Designing a minibinder against a halobacterial copper-binding protein

The target is a plastocyanin/azurin family copper-binding protein from Halobacteria, possibly a single domain of it.

Target sequence: MAQETVKMEEYSFDPVRKTVSPDTAVVWKNVGSASHVVDSVQFHDVADQWQLRTQVLRSGDSAVYEFSEEGIYEYYCGLQGEDMCGVVLVGDVSLSKRLPCE

Starting minibinder: QRRRRVEVLGFETRRARSKGGREIVIATFTLVDEDGRRLVGQKQRDVADAAEERLAVARMRAEAAEYFARLLERLQ

Modelled complex:
């Protein structure tokens, strides 16, 4: 199982767009001082519906989700709002539209 | 040098269907390491029937601490 990391900084996900292959575990690590969450969302019709709603992640905490299927999986931090958002692009897919946080 | 240890604080499962229509079981874990850092995770496996579901759940629970300990180690 491949593993890739997205950092949760003070008010951003880094990178905002993360491309991975199917069967990849994506880890969100809070490297800032503020608390965050990772909430699944569908900003665009082309993106996939999925289910992730983490509990509050304090500084140093992590969340992990295993992606098995190709798709476009959008999310945001429910504590900060849609200006803190991201997308995991699984497989040979792309999102041509802008995210709210871009 | 001592290996990191993690403790499973929470473990819940539910049945669902994958995007491709396959039957799956989803496990949600809450783990804590010896420094008090938390890992919240979800893991899923395909299941063909109730017997496979029970085996998959038992395996995921038994492996959870080691699986997530390896993930945490790579984050250091």
């Amino acid at each position: 199982m491949a593993q890739e990391t997205v950092k949760m900084e003070e008010y951003s996900f880094d990178p905002v767009r993360k491309t991975v292959s199917p069967d990849t575990a994506v880890v969100w690590k809070n490297v800032g001082s503020a608390s965050h969450v990772v909430d699944s969302v569908q900003f665009h019709d082309v993106a996939d519906q999925w289910q992730l709603r983490t509990q509050v992640l304090r500084s140093g905490d992590s969340a992990v989700y295993e992606f098995s299927e190709e798709g476009i999986y959008e999310y945001y931090c429910g504590l900060q709002g849609e200006d803190m958002c991201g997308v995991v692009l699984v497989g040979d897919v792309s999102l041509s539209k802008r995210l709210p946080c871009e | 040098q001592r290996r990191r240890r993690v403790e499973v604080l929470g473990f819940e499962t539910r049945r669902a269907r994958s995007k491709g229509g396959r039957e799956i079981v989803i496990a949600t874990f809450t783990l804590v390491d010896e420094d008090g850092r938390r890992l919240v995770g979800q893991k899923q496996r395909d299941v063909a029937d109730a017997a496979e579901e029970r085996l998959a759940v038992a395996r995921m629970r038994a492996e959870a601490a080691e699986y997530f300990a390896r993930l945490l180690e790579r984050l250091q």

All structures and binding effects described here come from computation, and none is an experimental measurement.

Round 1 starts from this minibinder as the parent, the best design so far. What happens with p.Lys19Pro, p.Ile24Arg and p.Val40Arg?

Prediction: affinity is far lower, and the variant cannot be placed reliably on the target. The parent's loop residue Lys19 forms a salt bridge with the target's Asp48. Val40, in the binder's third strand, rests against the target's Gln55 and Leu57 while its backbone pairs with the target's Ser62 and Val64. Ile24 makes no lasting contact. Losing the salt bridge or crowding the paired strands could each explain the result.

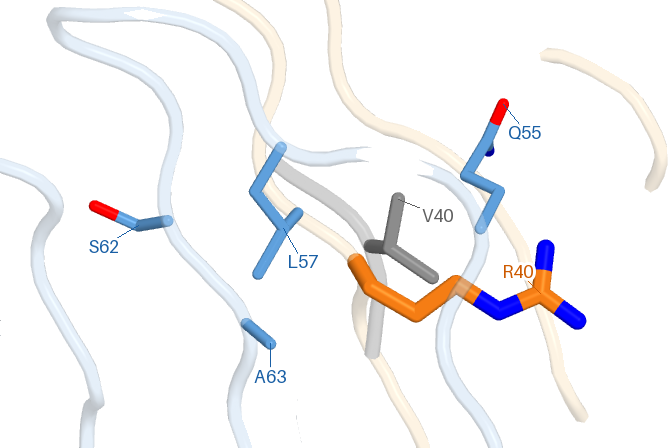
The p.Val40Arg variant laid onto the parent's pose near target Gln55, Leu57, Ser62 and Ala63, with the old side chain gray, the new one orange and target residues blue. Each close-up shows one of several predicted models, with close polar atoms joined by dashes; the text counts only contacts that most of the models share.

How do p.Arg22Leu, p.Leu39Ile and p.Gln42Glu fare in round 2?

Prediction: computed binding goes down, with no dependable pose. Leucine cannot keep the salt bridge from Arg22, in the second strand, to the target's Glu69. In the third strand, Leu39 lies on the target's Ser62, Ala63 and Val64, and Gln42 lies on its Tyr65. Removing a positive charge and adding a negative one may suit this acidic target poorly.

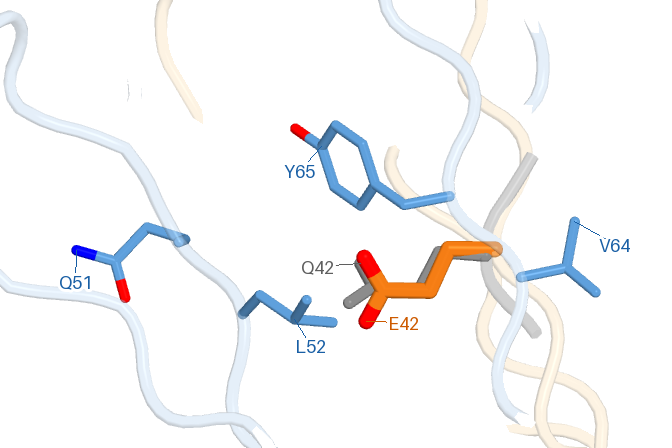
The p.Gln42Glu change with target Gln51, Leu52, Val64 and Tyr65.

Round 3 combines p.Arg38Lys, p.Gly41Pro and p.Lys43Asn, all in the third strand. What follows?

Prediction: the modelled interaction gets much weaker and its geometry becomes uncertain. Lysine keeps the positive charge that the parent's Arg38 holds near the target's Arg58, while asparagine gives up the salt bridge from Lys43 to the target's Glu66. Proline is a plausible culprit: Gly41 only grazes the target's Val64, but a rigid residue without a backbone NH tends to distort a strand.

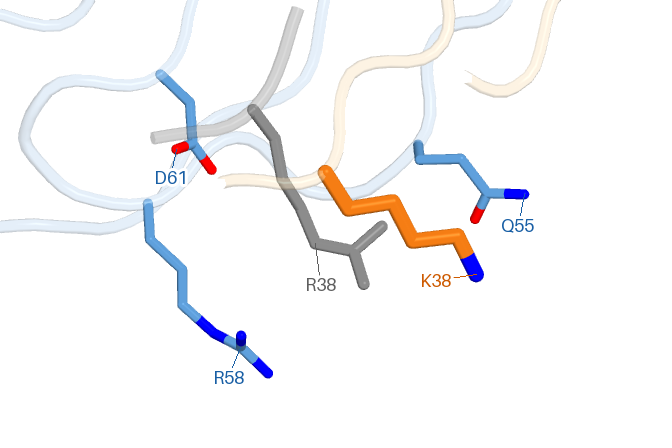
The p.Arg38Lys change with target Gln55, Arg58 and Asp61.

What do p.Arg38Asp and p.Leu71Ile do in round 4?

Prediction: affinity decreases, and no convincing complex emerges. Aspartate might relieve repulsion from the target's Arg58, but the backbone at binder position 38 bonds to the target's Asp61, so one like-charge pairing may replace another. Aspartate also forms strands poorly. Leu71, in the binder's helix, only brushes the target's Gln3, and the share due to isoleucine is unknown.

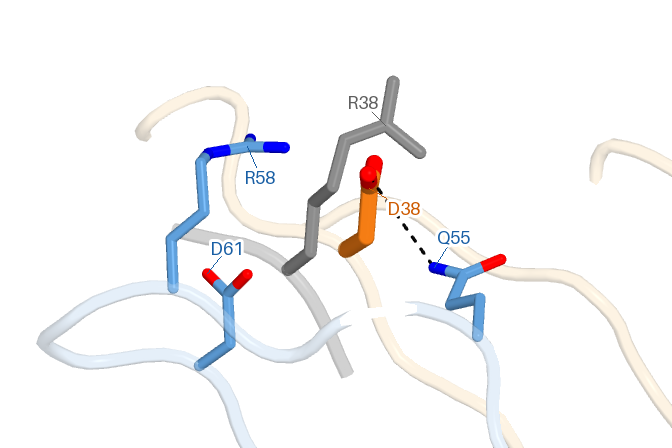
The p.Arg38Asp change with target Gln55, Arg58 and Asp61.

Round 5 pairs p.Leu39Phe with p.Arg74His. How does the design respond?

Prediction: the pair is severely damaging and leaves the pose unresolved. A rigid aromatic ring may fit badly where Leu39 meets the target's Ser62 to Val64. Histidine also shortens the side chain with which Arg74, just past the binder's helix, reaches the target's Gln3.

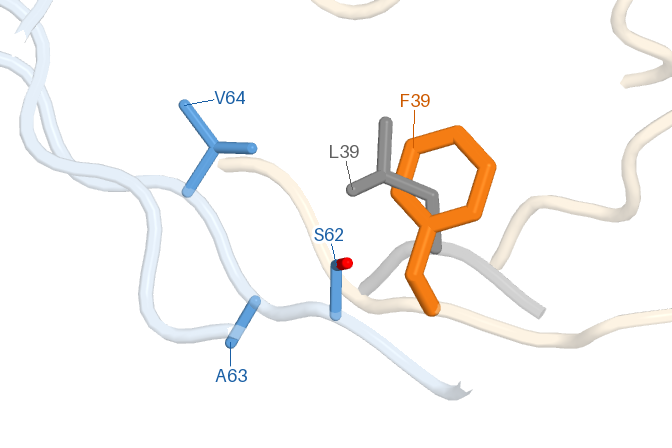
The p.Leu39Phe change with target Ser62, Ala63 and Val64.

In round 6, what comes of p.Arg22Gly and p.Gln42Asn?

Prediction: affinity is lower, without a trustworthy pose. The binder again loses the side chain that pairs with the target's Glu69, and glycine may loosen the second strand. Asparagine keeps the amide of Gln42 but has less reach beside the target's Tyr65.

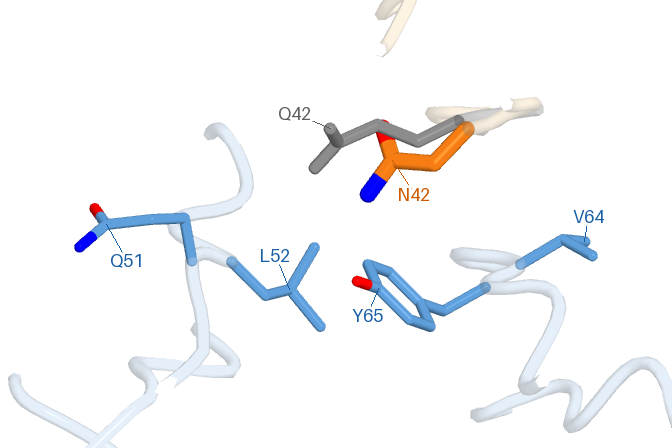
The p.Gln42Asn change with target Gln51, Leu52, Val64 and Tyr65.

Round 7 makes a single change in the first strand, p.Ser18Thr. What does the added methyl group do?

Prediction: computed binding goes down, and the binder finds no clear placement. Ser18 has only a glancing contact with the target's Glu69, so the contacts do not explain the loss.

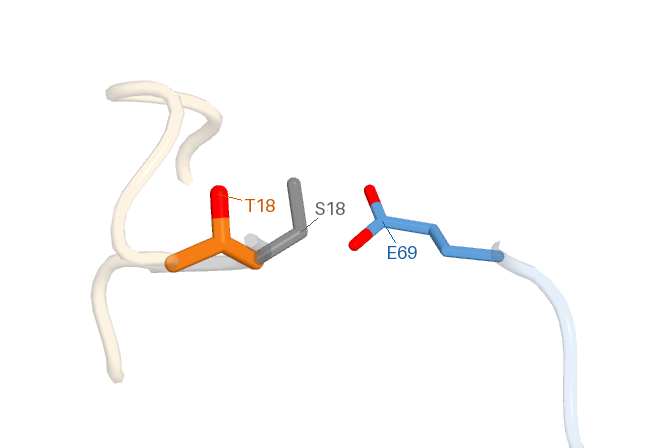
The p.Ser18Thr variant laid onto the parent's pose, with target Glu69.

What is the effect of p.Arg22Ser, p.Gln44Met and p.Arg74Glu in round 8?

Prediction: the modelled interaction gets weaker, with no reliable pose. Arg22 can no longer pair with the target's Glu69, and the residue beside the target's Gln3 reverses its charge. Gln44, in the third strand, only skims the target's Tyr65, Glu66 and Ser68. The shift toward negative charge may again be unfavorable.

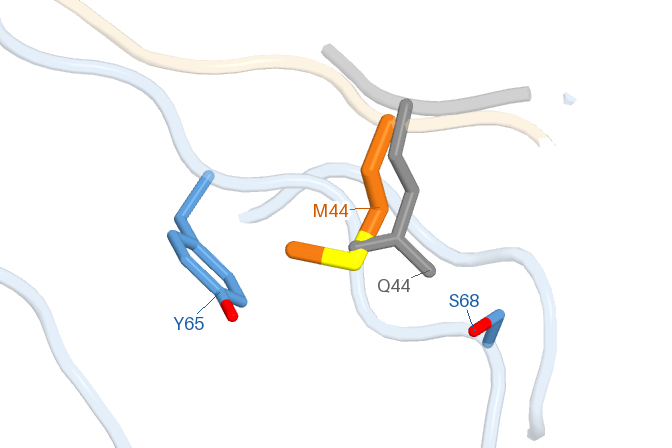
The p.Gln44Met change with target Tyr65 and Ser68.

Round 9 brings p.Gln44Pro and p.Arg74Val. Where does that leave the design?

Prediction: affinity decreases sharply, and the complex is poorly defined. Although Gln44 makes little contact, proline there could bend the strand that runs along the target. Valine also lacks the reach of Arg74 toward the target's Gln3.

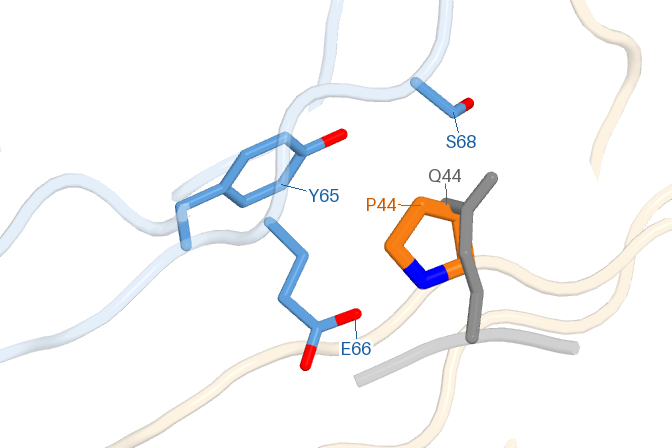
The p.Gln44Pro change with target Tyr65, Glu66 and Ser68.

How does p.Arg37Lys perform on its own in round 10?

Prediction: the change is tolerated, with computed binding about level. Arg37, early in the third strand, lightly touches the target's Gly60 and Asp61, and lysine settles against Gly60. Either long, positive side chain seems to serve at this edge of the interface. The parent keeps its arginine.

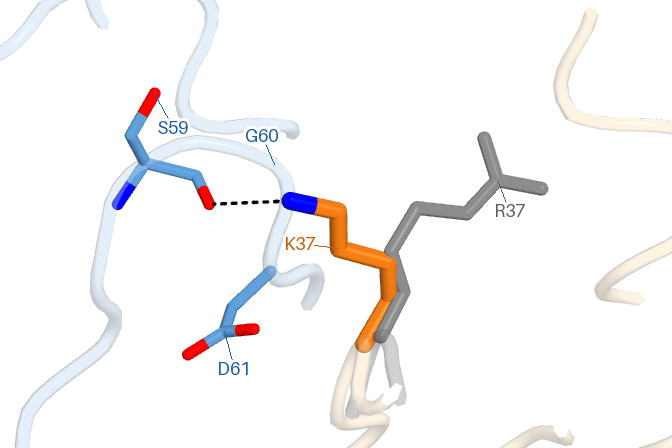
The p.Arg37Lys change with target Ser59, Gly60 and Asp61.

Round 11 tests p.Ser18Gln with p.Phe68Leu. What is the result?

Prediction: affinity is lower and the pose is uncertain. Ser18 hardly meets the target's Glu69, and Phe68, in the helix, has no persistent target contact. An effect on the binder's own shape is possible, but the contacts offer no explanation.

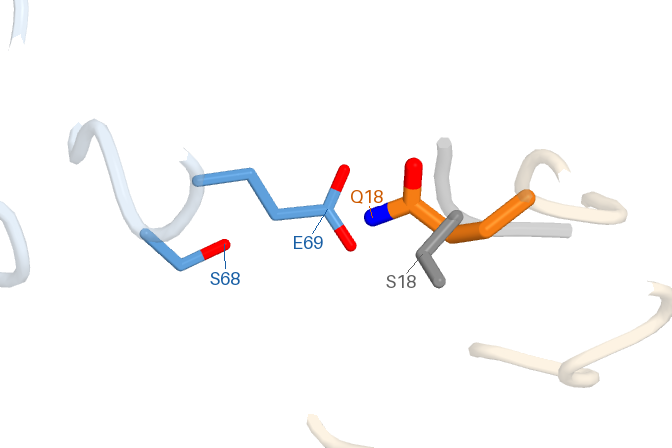
The p.Ser18Gln variant laid onto the parent's pose, with target Ser68 and Glu69.

What happens in round 12 with p.Leu39Met and p.Lys43Ala?

Prediction: affinity is far higher, and this variant becomes the parent. Met39 keeps leucine's contacts with the target's Ser62 and Val64 and trades Ala63 for Val27 on another target strand. A flexible, unbranched chain may fit here better than leucine, isoleucine or phenylalanine. Ala43 still lies against the target's Glu66, though the salt bridge is gone.

Elsewhere, the backbone of the binder's Gln42 now pairs with the target's Glu66, Val40 meets the target's Ala63, and Tyr67 gains a backbone hydrogen bond to the target's Gln3. Longer strand pairing may outweigh the lost salt bridge, but neither change can be credited alone.

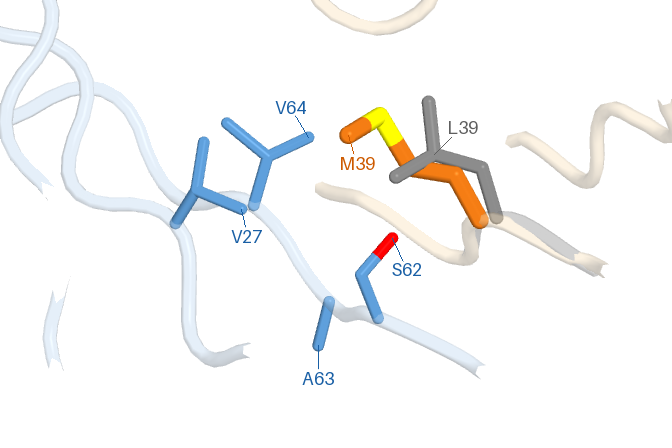
The p.Leu39Met change with target Val27, Ser62, Ala63 and Val64.

Round 13 applies p.Thr28Val and p.Arg38Ile to this parent. How do they fare?

Prediction: computed binding goes up, and both changes are carried forward. Ile38 gives up arginine's hydrogen bond to the target's Gln55, keeps the backbone bonds to the target's Asp61 and Ser62, and adds side-chain contact with Asp61. Unlike the lysine and aspartate tried here, isoleucine is uncharged and strongly favors strands, which may steady the pairing. Position 28, in the second strand, stays clear of the target, so any help from valine is probably indirect. The binder's Lys19 and Gly20 also gain backbone bonds to the target's Glu69, and Gln44 bonds to its Ser68.

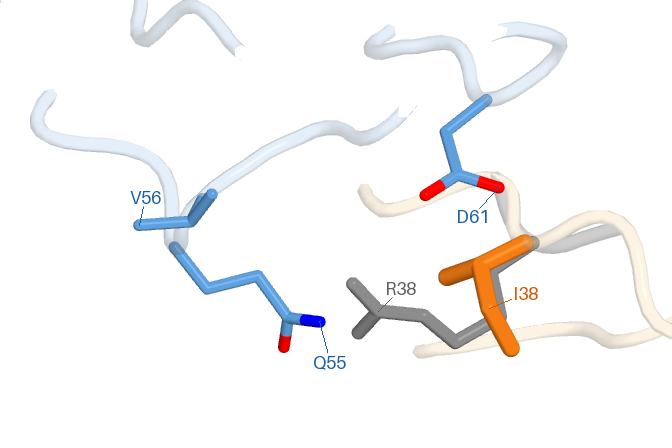
The p.Arg38Ile change with target Gln55, Val56 and Asp61.

What do p.Val40Trp and p.Gln42Asn bring in round 14?

Prediction: the modelled interaction gets weaker. Trp40 keeps valine's contacts with the target's Thr54, Gln55 and Ala63 and also reaches its Leu52. Asn42 preserves the backbone pairing and the contact with the target's Tyr65. However, the binder's Met39 leaves the target's Val27, and Tyr67 loses its bond to the target's Gln3. A bigger side chain may add contact locally while shifting the rest of the binder.

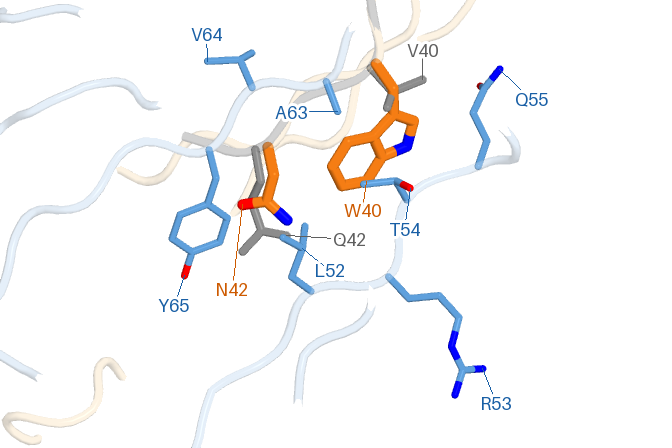
The p.Val40Trp and p.Gln42Asn changes with target Leu52, Arg53, Thr54, Gln55, Ala63, Val64 and Tyr65.

Round 15 changes one helix residue, p.Leu71Thr. What does it do?

Prediction: affinity increases, giving a new parent. In the outgoing parent, Leu71 rests on the target's Val27 and Lys29. Threonine keeps that packing and adds a hydrogen bond to the target's Gln3. Its methyl and hydroxyl groups seem suited to this partly polar patch, and the isoleucine of round 4 offers no such hydroxyl. The binder's Tyr67 also gains contact with the target's Met1, while Gly20 loses its bond to the target's Glu69.

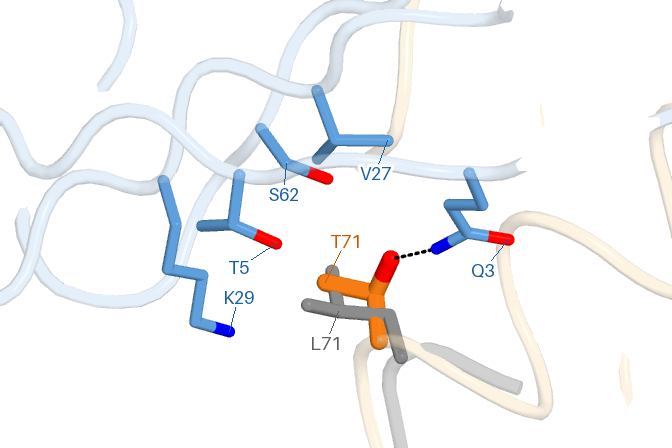
The p.Leu71Thr change with target Gln3, Thr5, Val27, Lys29 and Ser62.

In round 16, what follows from p.Arg22Ile, p.Glu63Tyr and p.Arg70Asn?

Prediction: together they are highly damaging. None of the new residues holds a lasting target contact. The salt bridge from Arg22 to the target's Glu69 disappears, as do the hydrogen bond and packing from the helix residue Arg70 to the target's Gln3. Ile38, Met39 and Tyr67 in the binder also lose packing. Tyrosine removes the negative charge that Glu63 holds near the target's Glu66, but any relief appears to be outweighed.

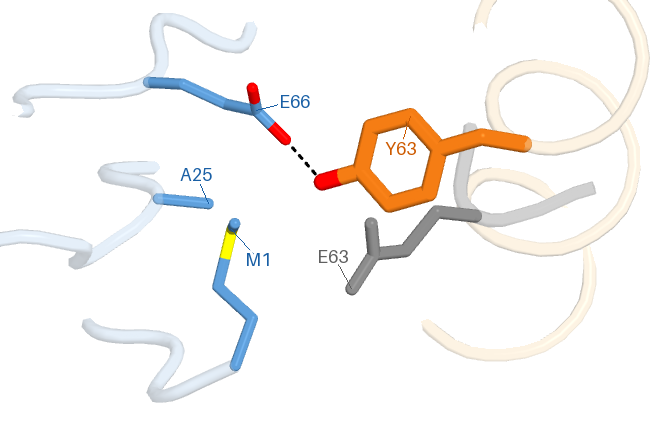
The p.Glu63Tyr change with target Met1, Ala25 and Glu66.

Round 17 introduces p.Phe29Leu, p.Glu66Lys and p.Phe68Ile. How does the binder respond?

Prediction: computed binding goes down steeply, and no credible pose remains. The binder's Phe29, in the second strand, presses on the target's Val64. Its helix residues Glu66 and Phe68 only graze the target's Gln3 and Ser62, respectively. Replacing both aromatic rings with smaller groups may weaken the binder's core as well as its contact with Val64.

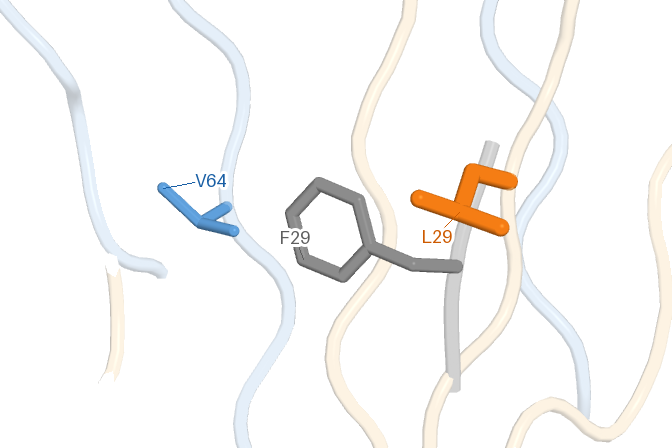
The p.Phe29Leu change with target Val64.

What comes of p.Gly20His, p.Gln42Lys and p.Gln44Leu in round 18?

Prediction: affinity is much lower, and the placement is unreliable. Leucine cannot make the side-chain hydrogen bond that Gln44 offers the target's Ser68. Lysine puts a charge beside the target's Tyr65, in the middle of the strand pairing. Gly20 makes only faint contact with the target's Glu69, but its loop may need glycine's flexibility. Any of these could contribute.

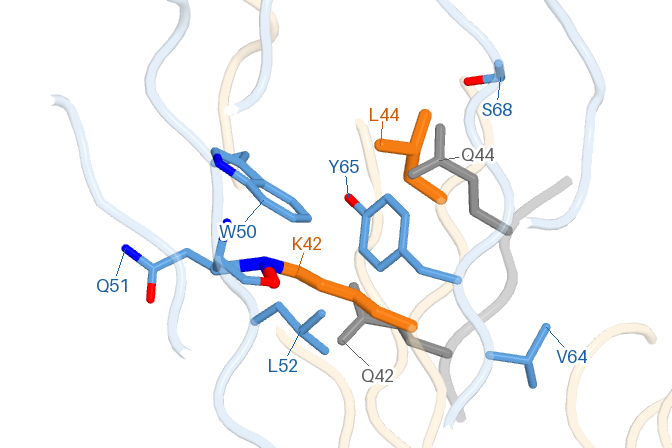
The p.Gln42Lys and p.Gln44Leu changes with target Trp50, Gln51, Leu52, Val64, Tyr65 and Ser68.

Round 19 combines p.Gln44Ser, p.Glu63Leu and p.Ala69Leu. What is their effect?

Prediction: the modelled interaction gets stronger, and the changes are kept. Ser44 exchanges the bond to the target's Ser68 for a backbone hydrogen bond to its Glu66. A small polar residue may let the strand lie closer than methionine, proline or leucine would. Leu63 only brushes the target's Glu66 and removes the like charge beside it. This may help, though the tyrosine variant of round 16 shows that removing the charge guarantees nothing. Helix position 69 stays off the target. The binder's Thr71 gains a backbone bond to the target's Lys29, while Tyr67 and Leu75 lose packing on the target's Met1 and Lys29, respectively.

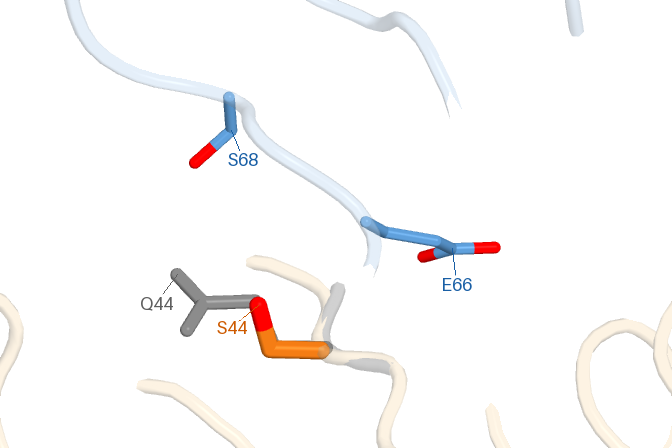
The p.Gln44Ser change with target Glu66 and Ser68.

The round 19 design is the best overall, with a confidently modelled interface and far higher predicted affinity than the start. It carries p.Thr28Val, p.Arg38Ile, p.Leu39Met, p.Lys43Ala, p.Gln44Ser, p.Glu63Leu, p.Ala69Leu and p.Leu71Thr.

Final sequence: QRRRRVEVLGFETRRARSKGGREIVIAVFTLVDEDGRIMVGQASRDVADAAEERLAVARMRALAAEYFLRTLERLQ

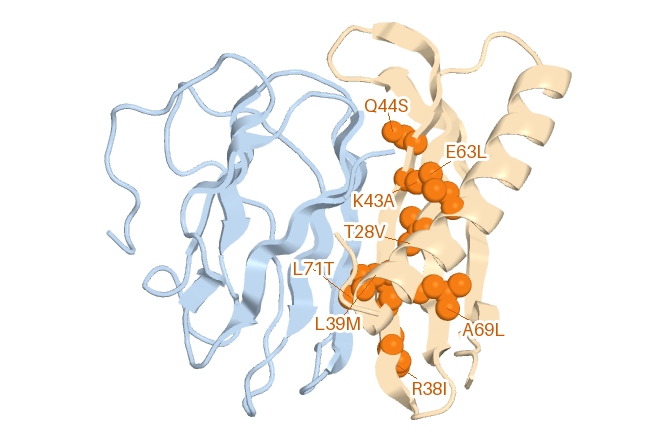
The whole final complex, with the target pale blue, the binder pale orange and side chains that differ from the start as orange spheres.

What does this target want from a binder? The predictions favor a strand, binder residues 38 to 44, whose backbone bonds along the target's Asp61 to Glu66. The preferred side chains are an uncharged strand-former at 38, flexible methionine at 39, compact valine at 40, glutamine at 42, and small residues at 43 and 44. The binder's Phe29 and Tyr67 join Met39 around the target's Val64. On the helix, Arg70 and Thr71 meet the target's Gln3, and threonine is the one gain traced to a single change.

The predictions also favor positive partners for the target's acidic residues: Lys19 for Asp48, Arg22 for Glu69 and Arg45 for Glu66, with no negative charge at binder position 63. They disfavor proline in the pairing strand, bulky residues at 39 and 40, and replacing Ser18, Arg22 or the phenylalanines at 29 and 68. Apart from Ser18, these cautions rest on changes made in combination, so the cost of each remains an inference.